# A nanobody against a helical face of a Dysgonomonas glycoside hydrolase

A tyrosine on one of the target's helices, with a large aromatic ring and a polar tip, was the landmark of this binding site. The target was a glycoside hydrolase family 19 protein from Dysgonomonas, and the binder was a nanobody of 112 residues.

Target sequence: MQISNEQLKRIYPYSIQANRDKYLPFINQYAQAYKVNTYEAICAFLAQIGHESGQLKYVEELATGKAYEGRRALGNTFKGDGVRYKGRGLIQITGRANYTLLSKDLGIDFVANPQLLIEPQNAVLSAFWYWNKHNLNKYATLKEEDFKTITRKINGGLNGYSDRVNIWNKAKEVLK

Starting nanobody: EVQLVESGGGLVQAGGSLRLSCVASGIDLSIALMAWYRQPPGNERDWVATIIFEDTNYADSVKGRFTVSRDNAKNTLYLQMNSLEPEDTATYYCWDIVTKIWGQGTLVTVSS

Predicted complex (target, then binder):
């Protein structure tokens, strides 16, 4: 499945064209490569990254990251890790542990160079990597309970759930 | 099923060259995300190179000496290794990033 710029605008009405132009080619390429290319999978994926990125507005968390300092669940055990490994990419990869796994799986040293994750190709690639790493295609069934499961696996809870569902419904209508 | 088979390893003198092959079945290499890794004796697997569509990335230790390429008609991934050093001695693996399938590996020994 290939998404057009006009389709993406209808799914993300708050996105600006410069951002759609920047990310859409990589979304189409990696959706094919990561097999996030069925109607069910791509609709759920676009809903989740749309919420996490503010409809492609943010690929780096606005806060400094100090709130993540010393967070063991994130692997932030070295001084400065909260700032260094704040959320980046379309799905907001956060923490030294995730940056390390991402770096090992892709062979790109994001641990040493965390700012590489905001480059357009990598911002998209890391979102598909996360989706694949957590087997989220398994829950892309069009059932709302499964969409909640995806949300919990990305967010750790149901924060912003109504926004995710709103984008999900737009994606389902536009891509049918 | 995805299957990856490496070949082309062997013994080579320092300064020499080798070309490794990774023949794939069950995947289309033209859209695959692929990597080369190596495991030196007694050590962990280290990343060597990644090819993601037309984009290639290399570990600093091999940059300028190693080149990854593919032949889509033969569904084969290549690693050209030039100016080999004893520190390049390792078992070399190709790896499919998406399916997480490894090849069996091919041994490269670089003697001084």
């Amino acid at each position: 499945m290939q998404i057009s710029n006009e389709q993406l605008k209808r799914i993300y009405p708050y996105s600006i064209q410069a951002n759609r132009d920047k990310y859409l080619p990589f979304i189409n390429q990696y959706a094919q490569a990561y097999k996030v290319n069925t109607y069910e999978a791509i609709c759920a994926f676009l809903a989740q990254i749309g919420h996490e990125s503010g409809q492609l507005k943010y690929v780096e968390e606005l806060a400094t990251g100090k709130a993540y300092e010393g967070r063991r669940a994130l692997g932030n055990t070295f001084k400065g890790d909260g700032v260094r490994y704040k959320g980046r990419g379309l799905i907001q990869i956060t923490g030294r542990a995730n940056y390390t796994l991402l770096s090992k799986d892709l062979g790109i040293d994001f641990v040493a160079n965390p700012q590489l994750l905001i480059e357009p190709q990598n911002a998209v690639l890391s979102a598909f990597w996360y989706w694949n790493k957590h087997n989220l295609n398994k829950y892309a069934t069009l059932k709302e309970e499964d969409f909640k499961t995806i949300t919990r696996k990305i967010n750790g809870g149901l924060n912003g759930y109504s926004d995710r569902v709103n984008i999900w419904n737009k994606a389902k209508e536009v891509l049918k | 099923e995805v299957q990856l088979v490496e070949s082309g390893g062997g013994l080579v003198q320092a300064g020499g060259s080798l070309r490794l092959s990774c023949v794939a079945s069950g995947i289309d290499l033209s859209i695959a995300l692929m990597a080369w890794y190596r495991q030196p004796p007694g050590n962990e697997r280290d990343w060597v190179a990644t090819i993601i569509f037309e984009d290639t990335n290399y570990a600093d230790s091999v940059k300028g000496r190693f080149t990854v390429s593919r032949d889509n008609a033969k569904n084969t991934l290549y690693l050209q290794m030039n100016s080999l050093e004893p520190e390049d001695t390792a078992t070399y693996y190709c790896w499919d990033i998406v399916t997480k399938i490894w090849g069996q590996g091919t041994l490269v020994t670089v003697s001084s």

All structures, and every verdict on whether binding rose, fell or held steady, were computed rather than measured. Residues are numbered sequentially along each chain, not by an antibody convention. Each trial made a substitution in the parent, the best design up to that point.

At the start, the binder's first loop, CDR1, rested Ile31 on target Gln32 and Leu33 on target Tyr34. CDR2 set Ile52 and Phe53 against target Tyr30, while its Thr50 and Asp55 made hydrogen bonds. From CDR3, Val98 also met Tyr34, and the framework residues Tyr37 and Trp47 reached target Lys104 and Gly107.

## Around the target's Tyr30, Tyr34 and Leu106

The first trial changed isoleucine 52 to phenylalanine in CDR2, and predicted affinity was far lower. Ile52 had nestled against target Tyr30 and Leu125, whereas the variant could not be placed reliably. Both side chains are hydrophobic, so the size and flat shape of the ring were the likelier problem.

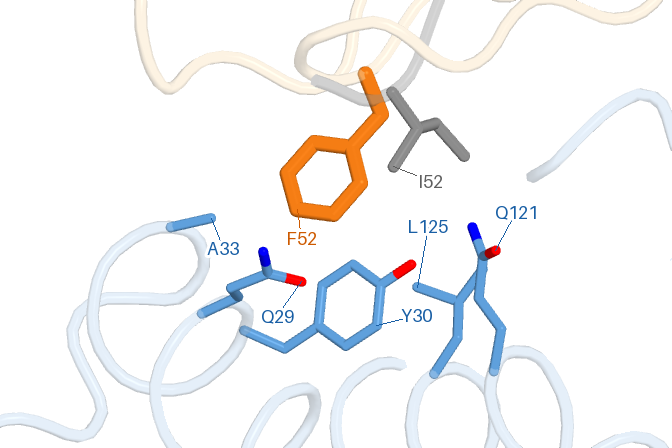
Isoleucine 52 (old side chain, gray) to phenylalanine (new, orange), overlaid on the parent's pose, with target Gln29, Tyr30, Ala33, Gln121 and Leu125 in blue. These views use one predicted model apiece and draw its polar contacts as dashes; the text follows the consensus of the predictions, so the two can differ.

Changing leucine 33 to glutamine in CDR1 brought a predicted loss. The leucine had lain against target Tyr34, and no dependable binding arrangement emerged without it. An amide needs hydrogen-bond partners when shielded from water, which may have made it a poor neighbour for the ring.

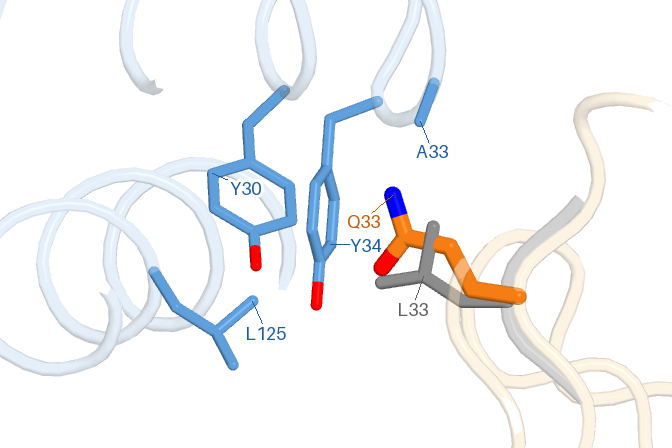
Leucine 33 to glutamine, superimposed on the parent's pose beside target Tyr30, Ala33, Tyr34 and Leu125.

With threonine 50 to tyrosine, in CDR2, computed binding went down sharply. Thr50 had formed a hydrogen bond to the backbone of target Leu106, but the variant's contacts were uncertain. Tyrosine carries its hydroxyl at the far end of a ring, probably too far out to serve the same purpose.

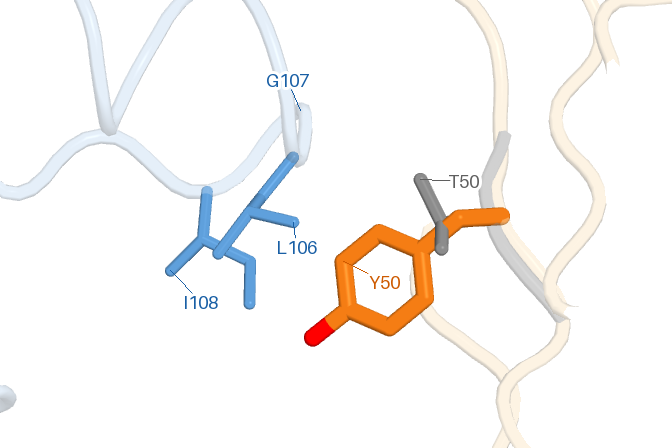
Threonine 50 to tyrosine, overlaid on the parent's pose with target Leu106, Gly107 and Ile108.

In CDR3, isoleucine 97 to threonine was predicted to be very damaging. Ile97 had only grazed target Tyr34, Asp105 and Leu106, yet the variant had no convincing fit. Such light contacts did not explain the loss, although the isoleucine may have helped to shape its own loop.

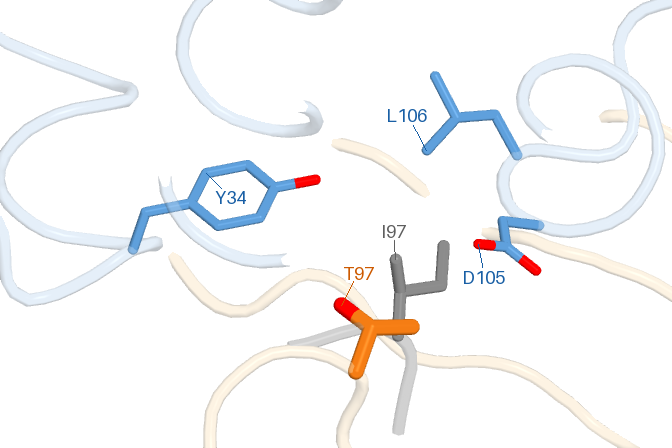
Isoleucine 97 to threonine near target Tyr34, Asp105 and Leu106.

Back in CDR2, threonine 50 to isoleucine gave a large predicted loss, and the complex could not be modelled with confidence. Isoleucine branches as threonine does, but is larger and has no hydroxyl to offer the backbone of target Leu106. Together with the tyrosine result, this suggested a need for a small, hydrogen-bonding side chain.

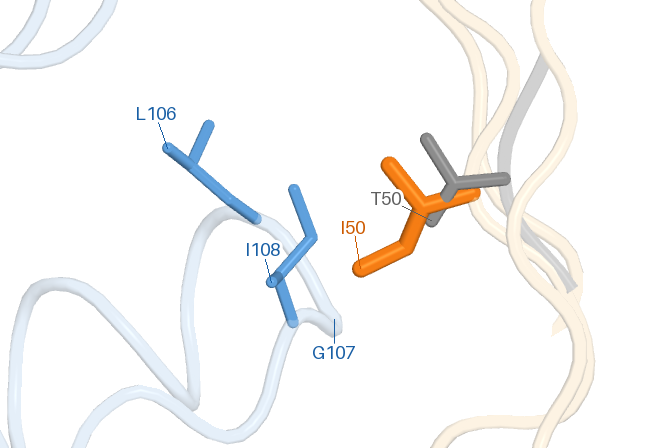
Threonine 50 to isoleucine, laid over the parent's pose next to target Leu106, Gly107 and Ile108.

## CDR1 and the neighbours of target Tyr34

When the next trial changed isoleucine 27 to glutamine in CDR1, predicted affinity was higher, and the variant became the parent. Neither residue kept in steady touch with the target, and elsewhere binder Trp95 stopped leaning on target Asp105. The contacts therefore offered no explanation for the gain.

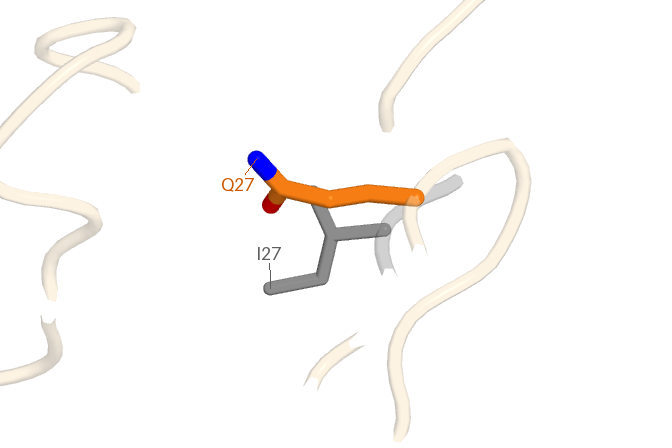
Isoleucine 27 to glutamine, with no target residue near enough to be drawn.

Valine 98 to threonine, in CDR3, lowered computed binding. Val98 had pressed against target Tyr34 while its backbone hydrogen-bonded to target Asn132, and the variant's placement was doubtful. Threonine has nearly the shape of valine, with a hydroxyl replacing a methyl, so the result pointed to a preference for nonpolar surface here.

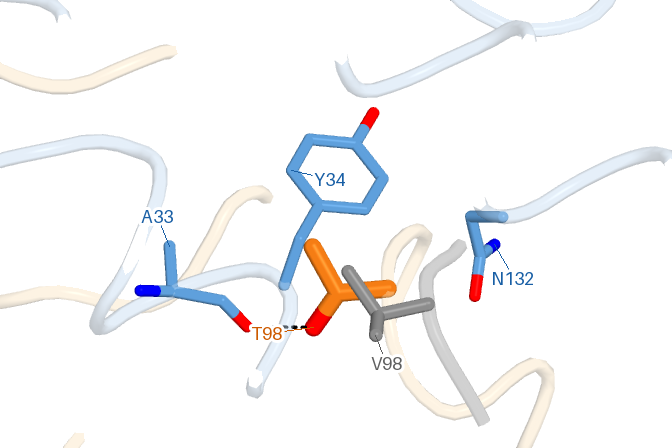
Valine 98 to threonine beside target Ala33, Tyr34 and Asn132.

Leucine 33 to glutamine was then tried in the parent carrying Gln27, and predicted affinity was much lower. The leucine's contact with target Tyr34 again gave way to an unreliable model. A loss in both backgrounds strengthened the inference that this spot suited a hydrophobic residue.

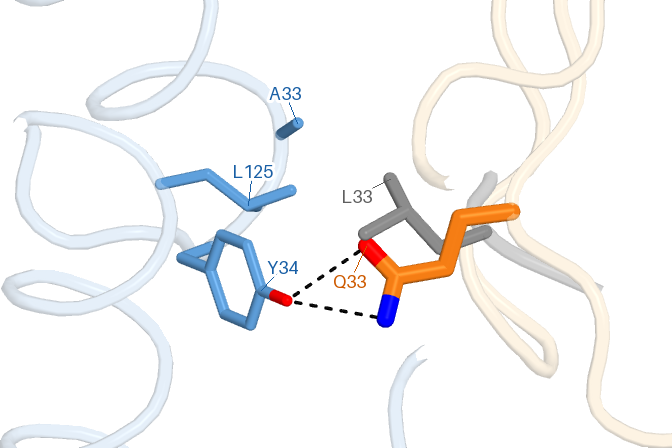
Leucine 33 to glutamine with target Ala33, Tyr34 and Leu125.

## The edge of CDR2 and the helix bearing target Gln32

The substitution of aspartate 55 to asparagine in CDR2 produced a predicted gain and was carried forward. Although Asp55 had hydrogen-bonded to target Gln121 in the starting design, it had no persistent partner in this parent, and neither did the new asparagine. Removing a negative charge while keeping the shape may have helped, but no direct contact accounted for the result.

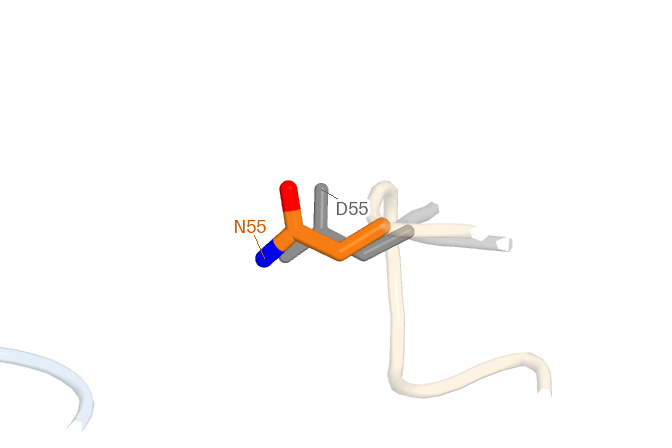
Aspartate 55 to asparagine, with no target residue close enough to appear.

In CDR1, isoleucine 31 to histidine sent computed binding steeply down. Ile31 had rested on target Gln32, and the variant found no trustworthy position. The carbon stretch of a glutamine can support an aliphatic neighbour, and a rigid, polar imidazole perhaps matched it less well.

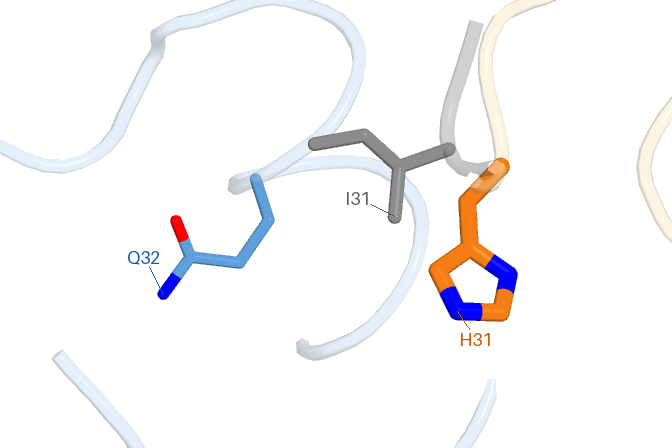
Isoleucine 31 to histidine next to target Gln32.

Changing valine 98 to leucine was predicted to be severely damaging. The parent's valine sat against target Tyr34, but the leucine's contacts could not be established. Hydrophobicity alone was evidently insufficient at this CDR3 position: leucine is longer and branches farther from the backbone, so it may have crowded the site.

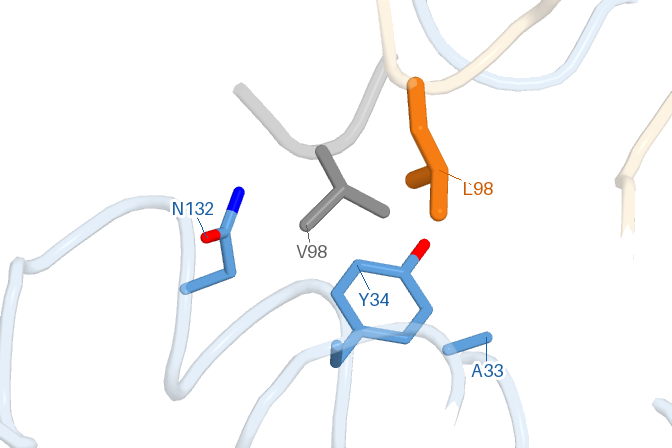
Valine 98 to leucine among target Ala33, Tyr34 and Asn132.

After asparagine 57 to arginine in CDR2, predicted affinity was lower. Asn57 had merely brushed target Gly107 and Ile108, whereas the arginine settled against Ile108. The closer contact perhaps failed to repay the cost of restraining a long, charged side chain beside a hydrophobic one.

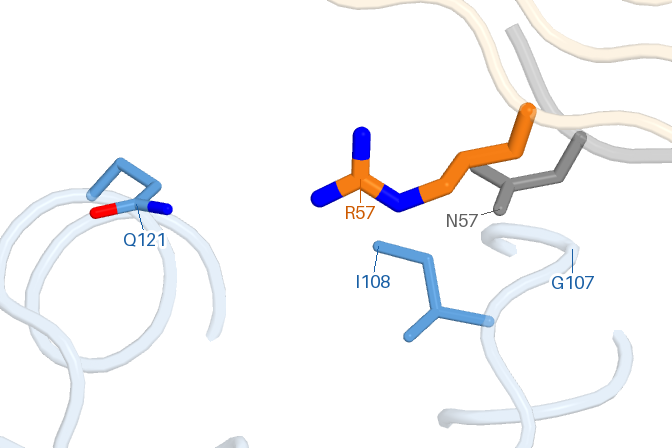
Asparagine 57 to arginine near target Gly107, Ile108 and Gln121.

## CDR3 and CDR1 near target Gln32, Lys35 and Asn132

With threonine 99 to aspartate, in CDR3, computed binding went up greatly, and this design became the parent. Thr99 had made no lasting contact, but Asp99 formed a salt bridge with Lys35, in a target loop just after Tyr34. Binder Lys100 also gained a hydrogen bond to target Asn132, while binder Tyr37 lost its bond to the backbone of target Lys104. Pairing a carboxylate with the lysine's positive charge was the likeliest source of the gain, possibly helped by the neighbouring bond.

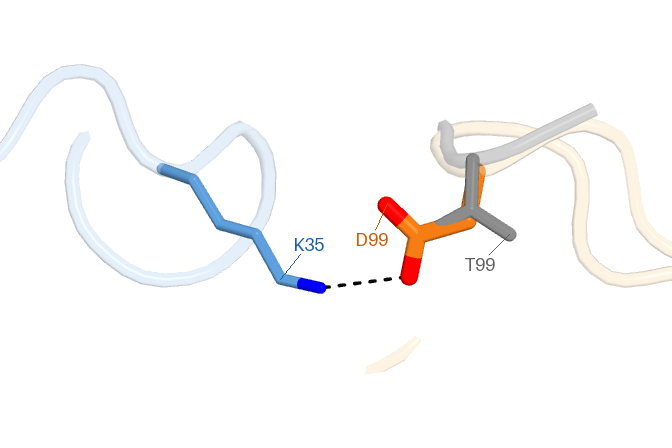
Threonine 99 to aspartate with target Lys35.

Isoleucine 31 to leucine was predicted to be tolerated, with no clear change, and the parent was kept. The isoleucine's packing against target Gln32 was replaced by a glancing touch on target Ala33. Set beside the histidine trial, this suggested that aliphatic character mattered more at this CDR1 position than the exact contact.

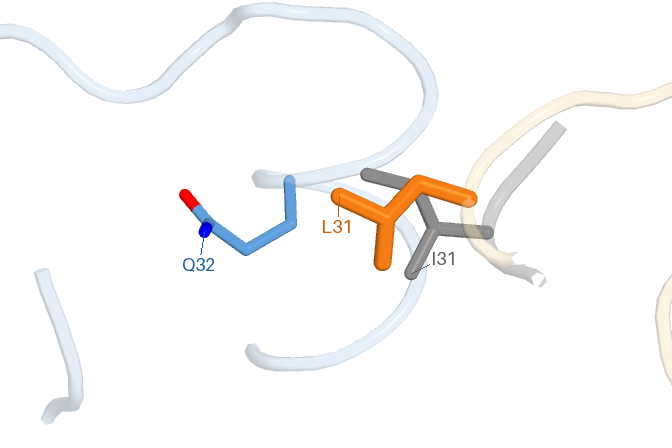
Isoleucine 31 to leucine beside target Gln32.

Valine 98 to serine caused a large predicted loss. Serine still touched target Tyr34, kept the backbone hydrogen bond to target Asn132, and even added a bond to the backbone of target Ala33. Elsewhere, however, binder Ile52 parted from target Tyr30, and binder Lys100 lost its bond to Asn132. The new bond apparently could not offset those losses and the smaller nonpolar surface. Threonine, leucine and serine together implied that both the size and the hydrophobicity of valine counted.

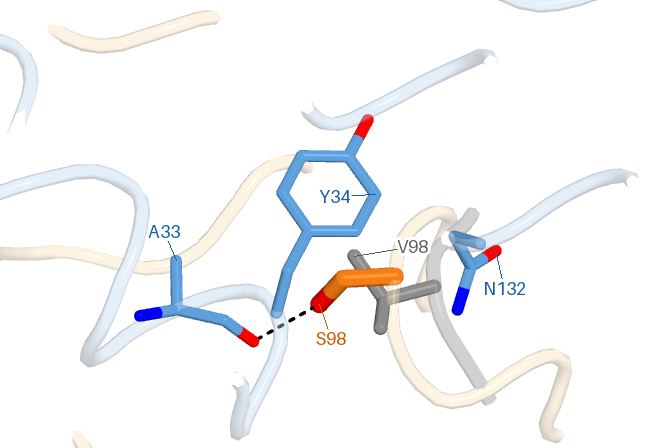
Valine 98 to serine with target Ala33, Tyr34 and Asn132.

Reverting glutamine 27 to isoleucine left predicted affinity about the same, so Gln27 stayed. The glutamine had just skimmed target Lys35, and the isoleucine had no regular contact. The earlier advantage of glutamine thus seemed to depend on the rest of the design.

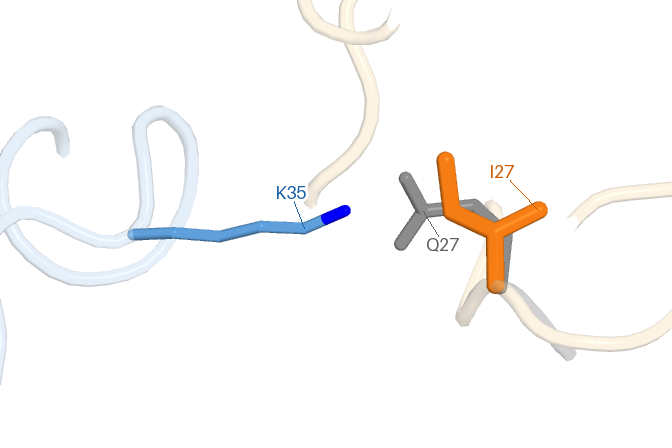
Glutamine 27 to isoleucine near target Lys35.

In CDR3, lysine 100 to glutamine drove computed binding far down. Lys100 had hydrogen-bonded to target Asn132, whereas the glutamine made only faint contact with target Lys133. In CDR2, Ile52 and Asn57 also lost their packing against target Leu106 and Gly107, respectively. The reach or charge of lysine may therefore have helped to seat the nanobody as a whole.

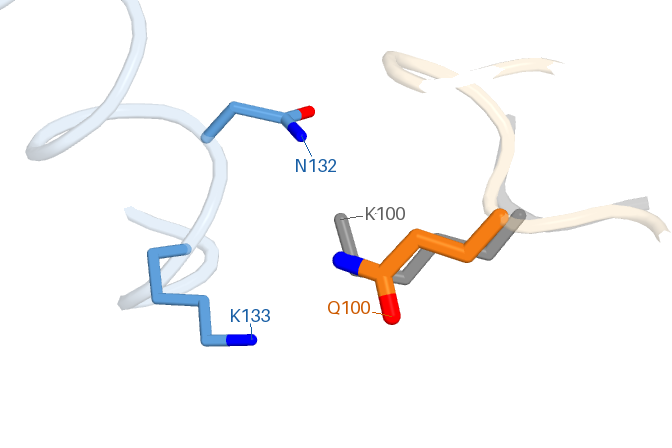
Lysine 100 to glutamine beside target Asn132 and Lys133.

## The whole interface

The best design overall combined isoleucine 27 to glutamine, aspartate 55 to asparagine and threonine 99 to aspartate. Its predicted affinity was far higher than that of the starting nanobody, and its interface was modelled with confidence.

Final nanobody: EVQLVESGGGLVQAGGSLRLSCVASGQDLSIALMAWYRQPPGNERDWVATIIFENTNYADSVKGRFTVSRDNAKNTLYLQMNSLEPEDTATYYCWDIVDKIWGQGTLVTVSS

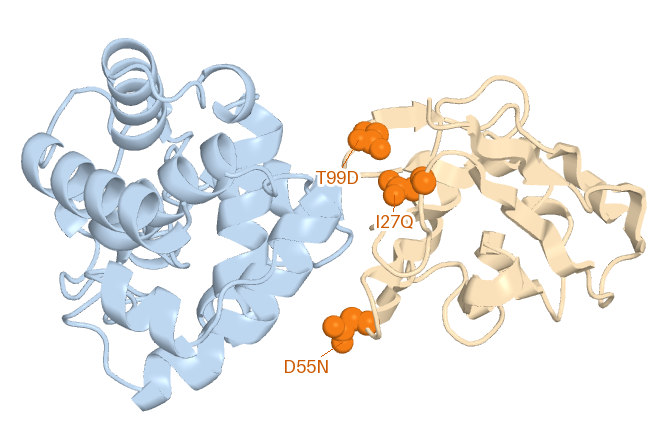
The final complex, with the target in pale blue, the binder in pale orange and the side chains that differ from the start as orange spheres.

The predictions favored closely fitted hydrophobic residues along the target helix running through Gln29 to Tyr34. Binder Leu33 and Val98 covered Tyr34, Ile52 lay against Tyr30 and Leu106, and Ile31 met Gln32, although leucine served about equally at position 31. Binder Phe53, on the same helix, and Trp47, on target Gly107, added packing but were never varied.

Around that patch, the predictions favored particular polar side chains on the binder: a small Thr50 bonded to the backbone of target Leu106, a neutral Asn55 that reached Gln121 in the final model, and Asn57 against Gly107. In CDR3, they favored an acidic residue at 99 facing target Lys35 and a lysine at 100 reaching Asn132.

The changes to avoid, by these predictions, were added bulk at binder positions 50, 52 and 98, polar replacements at 31, 33, 97 and 98, arginine at 57 and glutamine at 100. The largest predicted gain came from leaving the hydrophobic patch intact and giving a target charge at its edge an oppositely charged partner.